# Fitting a helical minibinder to a Trichococcus DUF2507 protein

The target is a DUF2507 domain-containing protein from Trichococcus. Its binding site is largely helical, with hydrophobic side chains interspersed with polar and charged ones.

Target sequence: MNPENENAHIIDNEHFSYLLIRDYLLGNILGEHTDEILYWAGKDLARQFPLKDKQDVYEAMIYCGFGELELLKKDEKTQQYRLSSDLITVRLQNEMASFQLEAGFLAEQIQLTTGIPCEAKSEIIIGKNKKKDVIITIFTE

Starting binder, 65 residues: SKEMRLKVLNFWESFLNKVKRMLEGKLSDVKKNGSGEEAEKAIKKDEQYIKLVDVAIEMIKEQKQ

The predicted pose of the binder on its target:
């Protein structure tokens, strides 16, 4: 087996286990409570990663396998982010995909790094070209 | 970093074990309180999910190596 096949195999295995957990097991097992439970689990995960600033939060999103954040808009009470990755592109082909884990993680990290209480909501938005995007909106008081 | 990756994997293992314990509780309740075709279907479904959760836990443990 050549090195390219071994690397693709390694990536596929990590992607397979993540897809199995996120897009099959949790939704089917947790049912109607999935988004609420994932949101709280994301906050719990965030509390295990003491981070100092927003740049560290962006890096942590990548290392957790959640994806890359892009700030789209920031107002006094709200922040809106696009979340993207090659894995998210695959996951968005599944209508059942949820991103509330990432929303909870981001909300808690923002609260921990800024001291400002906030909550988050994730949405899948269909753009003009029929491309799906994951949007996380942060609401502060 | 490798430390952050390990923490994420430990999080998933811990979370999946909590899901497994919840399933075991549901299975026990159905076995004690249920009867008929609906109970048998729920038992079989929960047993299948427990097996798959165990597979996912083992895959996480392998990634920690």
């Amino acid at each position: 087996m050549n090195p390219e096949n071994e690397n693709a195999h390694i990536i596929d295995n990590e992607h397979f286990s993540y897809l199995l957990i996120r897009d099959y097991l949790l939704g089917n097992i947790l049912g109607e409570h999935t988004d609420e439970i994932l949101y709280w689990a994301g906050k719990d995960l965030a509390r295990q990663f003491p981070l100092k600033d927003k740049q560290d939060v962006y890096e942590a999103m990548i290392y957790c396998g959640f994806g890359e954040l892009e700030l789209l808009k920031k107002d006094e009470k709200t922040q809106q982010y696009r979340l993207s990755s090659d894995l998210i592109t695959v996951r968005l082909q599944n209508e059942m995909a949820s991103f509330q884990l990432e929303a909870g993680f981001l909300a808690e990290q923002i609260q921990l790094t800024t001291g400002i209480p906030c909550e988050a909501k994730s949405e899948i938005i269909i753009g003009k070209n029929k491309k799906k995007d994951v949007i996380i909106t942060i609401f502060t008081e | 970093s490798k430390e952050m990756r390990l923490k994420v994997l430990n999080f998933w293992e811990s979370f999946l074990n909590k899901v497994k314990r919840m399933l075991e509780g549901k299975l026990s309740d159905v076995k004690k309180n249920g009867s008929g075709e609906e109970a048998e279907k729920a038992i079989k479904k929960d047993e299948q999910y427990i097996k798959l959760v165990d597979v996912a836990i083992e895959m996480i443990k392998e990634q920690k190596q």

The binder's first helix lies against target residues that include I21, L26, A41, L45 and F49. Its second helix meets the target between E14 and I29. All structures and binding outcomes here are computed by a model, not measured. Each variant is compared with its parent, the best design so far, initially the starting binder.

## 1. L16→Y + A56→I

Computed binding goes down sharply. In the parent, binder L16 and A56 both rest against target I21, whereas the variant has no reliably predicted placement. Two larger side chains may crowd this shared spot, though either could be responsible alone.

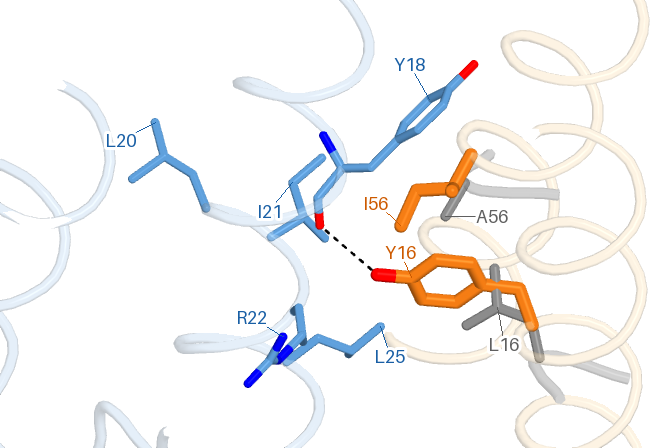
A56→I and L16→Y near target I21 and L25, with old side chains gray, new ones orange and target residues blue. Only one of the repeated predictions is pictured each time, with dashes for its possible hydrogen bonds; the description keeps to bonds found in a majority of the models.

## 2. R5→H + M59→F

This variant ranks far worse. Binder R5 forms a salt bridge with target E14, and M59 lies against target F16 and S17. Histidine is shorter than arginine and mostly uncharged, while phenylalanine is stiffer than methionine. Either could matter, but the modelled complex is too uncertain to tell.

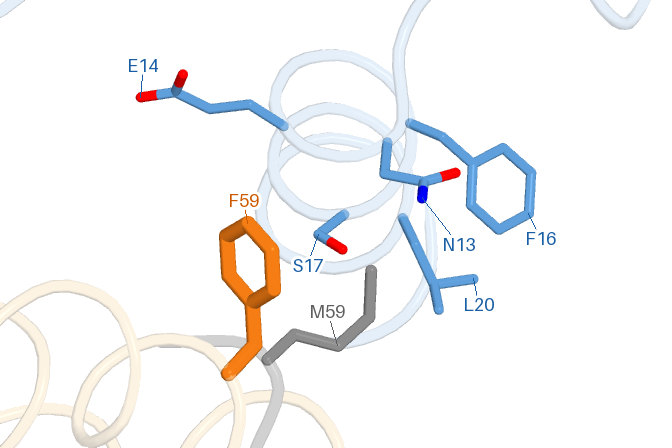
M59→F near target F16 and S17.

## 3. M4→Y + F15→Y

The variant scores far below the parent. Binder M4 contacts target F49, A60 and Y63, and F15 sits among target L26, I37 and A41. The new contacts cannot be established, but a hydroxyl at position 15 may be poorly suited to such nonpolar neighbors.

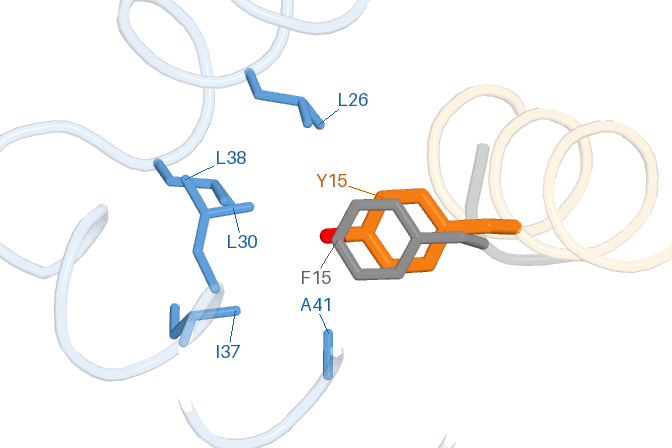
F15→Y near target L26, I37 and A41.

## 4. M4→V + F15→H

Computed binding drops steeply, and the model finds no convincing arrangement. Valine shortens the reach toward target F49 and Y63, while histidine, like tyrosine, brings polar atoms to binder position 15. That shared feature suggests a preference for a nonpolar ring, although position 4 changes in both variants.

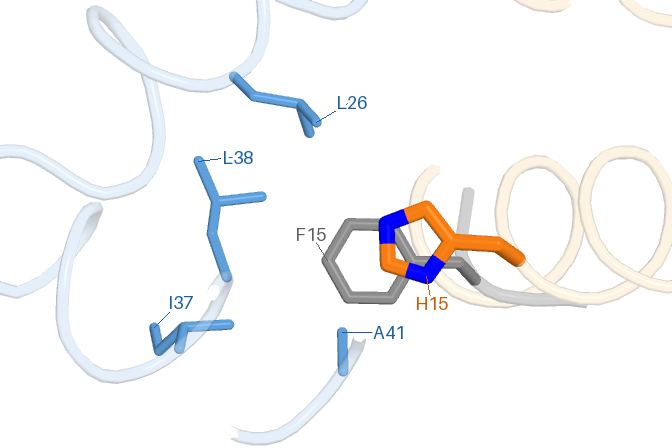
F15→H near target L26, I37 and A41.

## 5. K7→A + L52→G

This pair ranks far worse, with no dependable binding geometry. Binder K7 lies along target F49, and L52 covers target L25. Both changes remove packing surface, and glycine may also destabilize the second helix.

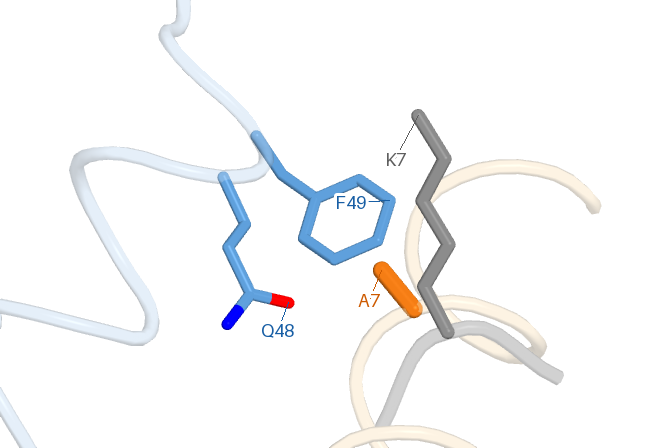
K7→A near target Q48 and F49.

## 6. F11→H + M59→D

Predicted binding falls a long way. Binder F11 presses against target A41 and L45, while M59 meets target F16 and S17. The variant's contacts are unresolved, but a smaller, polar ring and a charged carboxylate plausibly cover these patches less well.

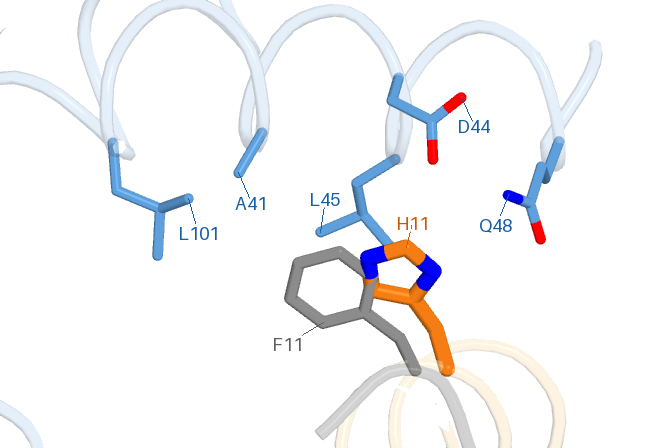
F11→H near target A41, D44 and L45.

## 7. K7→Q + F11→S

The result scores well below the parent and cannot be positioned with confidence. Glutamine retains some of lysine's length beside target F49, but serine removes the whole ring from target A41 and L45. That loss seems the likelier cause, though it is not tested alone.

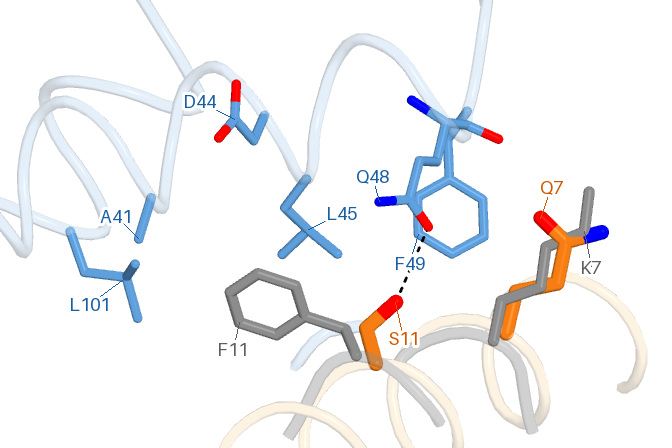
F11→S and K7→Q near target A41, L45 and F49.

## 8. W12→H + A56→M

Computed binding goes down heavily, leaving the complex ill-defined. Binder W12 nestles among target Y18, I21, R22, L26 and L101, a surface that histidine is probably too small to cover. Methionine at binder position 56 could also crowd target I21.

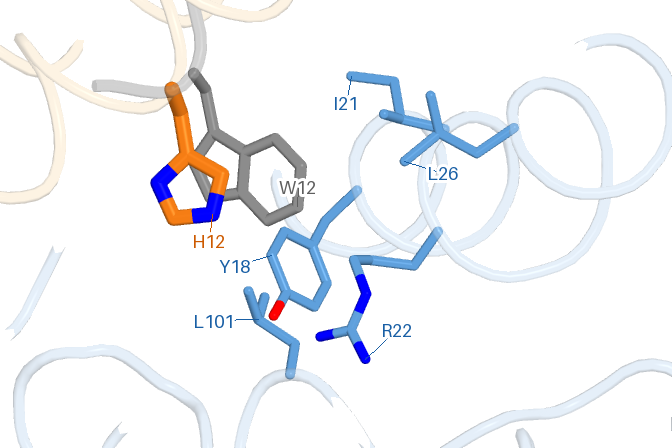
W12→H near target Y18, I21, R22, L26 and L101.

## 9. F11→W + V19→I

Computed binding goes up sharply. Binder W11 keeps the contacts with target A41 and L45 and adds a hydrogen bond to target D44, which phenylalanine, lacking a ring NH, cannot offer. Binder I19 still touches target I29 and now reaches L26 as well.

Both changes extend an existing contact, and either could contribute to the gain. This variant becomes the parent.

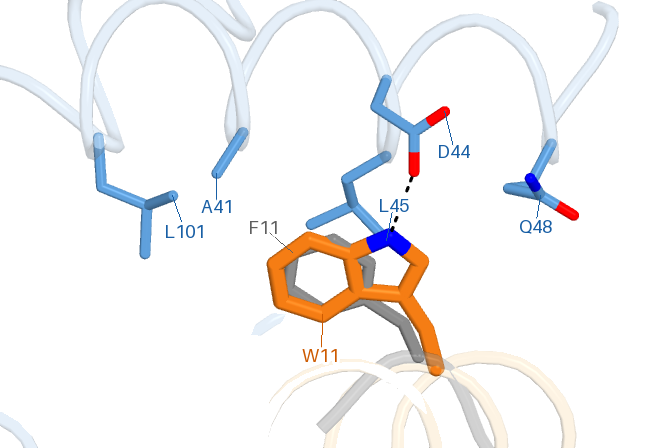
F11→W near target A41, D44 and L45.

## 10. M4→N + Q48→T

The variant ranks better. Binder N4 keeps methionine's contacts with target F49 and Y63 but loses A60, and binder position 48 has no persistent target contact before or after. These contacts do not explain the improvement. Both changes are carried into the new parent.

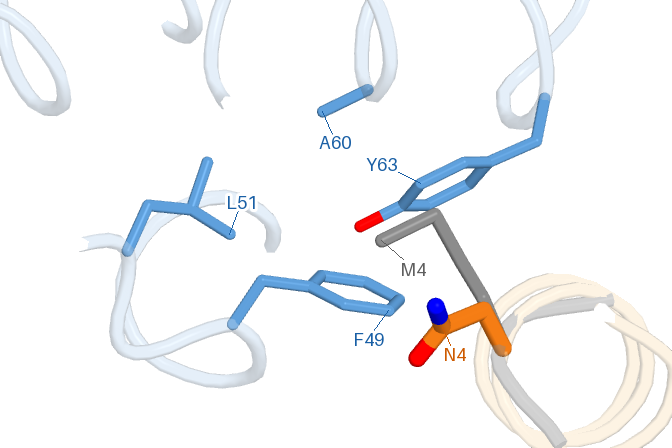
M4→N near target F49, A60 and Y63.

## 11. N4→E + W11→F

This variant scores far below its parent. Binder E4 still meets target F49 and Y63, and F11 still meets A41 and L45, but the hydrogen bond to target D44 disappears. Binder W12 also loses contact with target L26. The missing hydrogen bond is a plausible cause, as is the new charge at position 4.

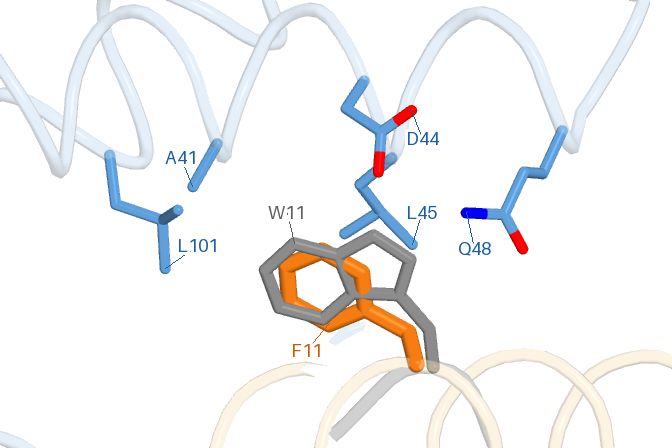
W11→F near target A41, D44 and L45.

## 12. N4→M + W11→F

Computed binding goes down steeply. Binder M4 touches target F49 and Y63, and F11 again packs without bonding to target D44. A large loss now accompanies W11→F with either a charged or a nonpolar residue at position 4. This points toward tryptophan's importance, although both variants also give up N4.

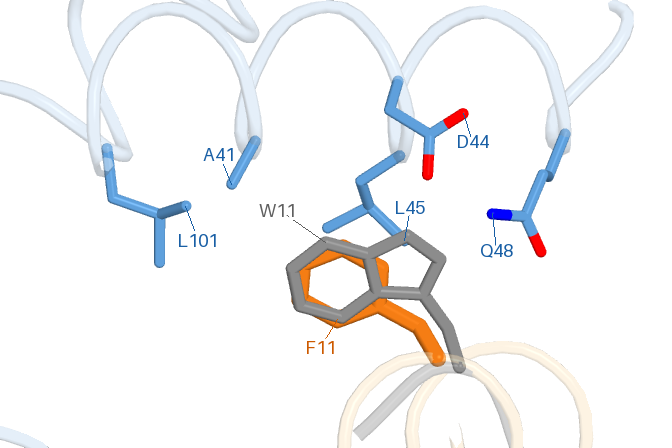
W11→F beside target D44 and L45.

## 13. W12→M + Q63→A

The pair ranks far worse, and its placement is uncertain. Methionine is hydrophobic but lacks the broad face that binder W12 sets among target Y18, I21 and their neighbors. Alanine cannot reproduce binder Q63's side-chain hydrogen bond to target S17 or its reach toward E14. Either loss could be decisive.

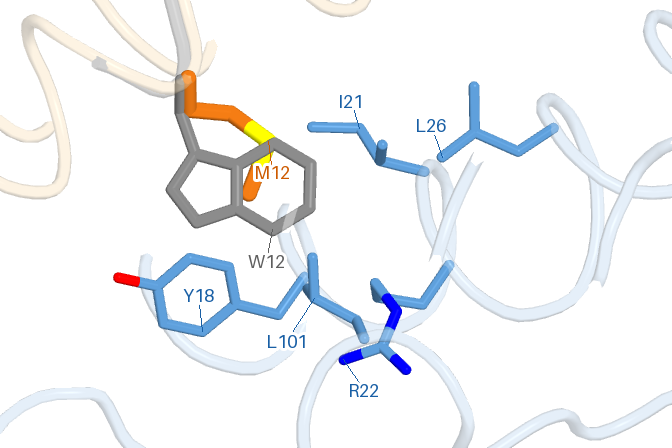
W12→M near target Y18, I21, R22, L26 and L101.

## 14. N4→H + K7→D

Computed binding is essentially unchanged. Binder H4 keeps target Y63 but loses F49, while D7 still touches F49. Elsewhere, binder V8 loses target F49 and binder M22 gains target L30.

Position 7 apparently does not require a positive charge, although the two changes could offset each other. The parent is retained.

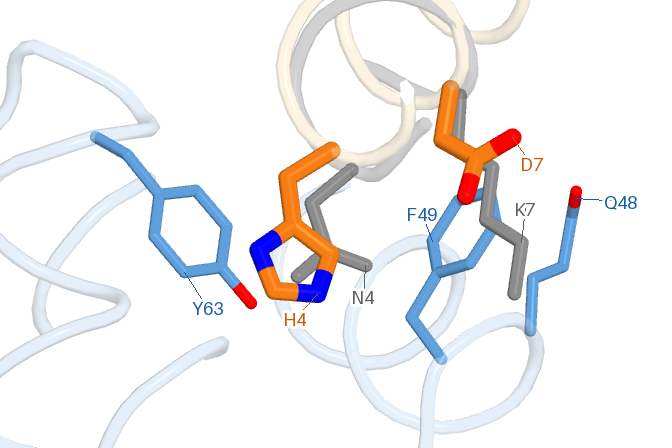
N4→H and K7→D near target Q48, F49 and Y63.

## 15. R5→K + A56→G

The variant scores below the parent. Despite keeping the charge, binder K5 lies against target Y63 instead of forming the salt bridge to E14. Binder G56 only grazes target I21. Since larger residues at position 56 also appear in poorer variants, alanine may be a good fit, though each comparison includes a second change.

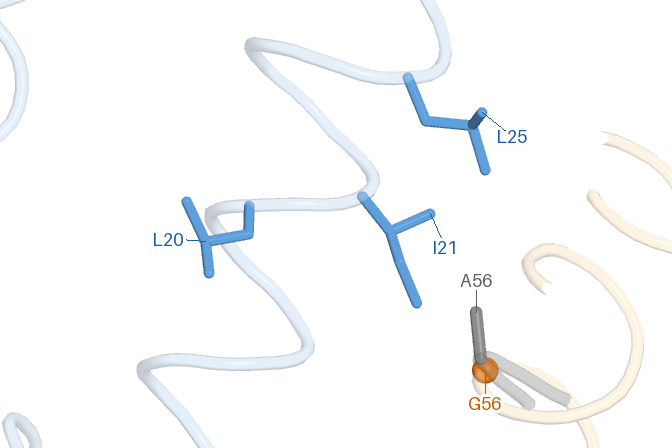
A56→G near target L20, I21 and L25.

## 16. N4→Q + V53→A

This variant ranks worse. Binder Q4 keeps target Y63 but loses F49. Binder V53 brushes target L25 and I29, whereas A53 brushes only L25, and binder M59 gains target L20. Reduced packing may contribute, but H4 loses F49 without a net penalty, so that contact alone is an incomplete explanation.

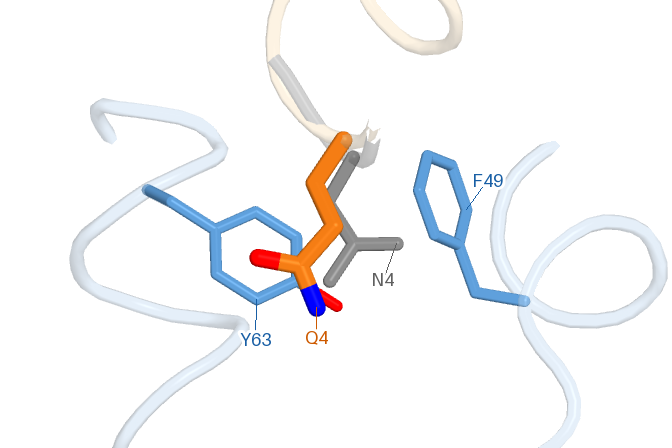
N4→Q near target F49 and Y63.

## What the target favors

The best design is variant 10, carrying M4→N + F11→W + V19→I + Q48→T. It ranks far better than the starting binder, and its interface is predicted with confidence.

Final sequence: SKENRLKVLNWWESFLNKIKRMLEGKLSDVKKNGSGEEAEKAIKKDETYIKLVDVAIEMIKEQKQ

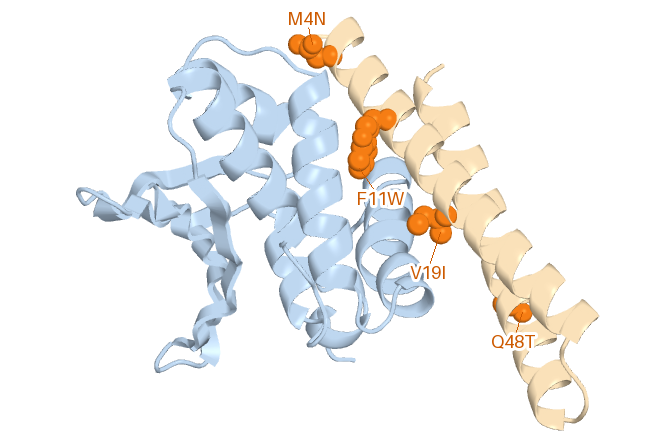
The final complex, with the target pale blue, the binder pale orange and the changed side chains as orange spheres.

Because changes come in pairs, individual preferences remain inferences. The predictions favor a hydrophobic and aromatic center on the binder's first helix. W11 covers target A41 and L45 while hydrogen-bonding to D44, W12 spans the patch around target Y18 and I21, and F15 and I19 meet target L26. On the second helix, binder L52, a small A56 and a flexible M59 cover target L25, I21 and F16, respectively.

Around this center, the predictions favor keeping binder R5 for its salt bridge to target E14, and Q63 for its hydrogen bond to target S17. Binder positions 4 and 7, near target F49, accept some polar alternatives, with asparagine and lysine in the best design.

The predictions argue against shrinking either tryptophan, adding polarity at binder position 15, enlarging side chains around target I21, or placing glycine at the second helix's contact positions.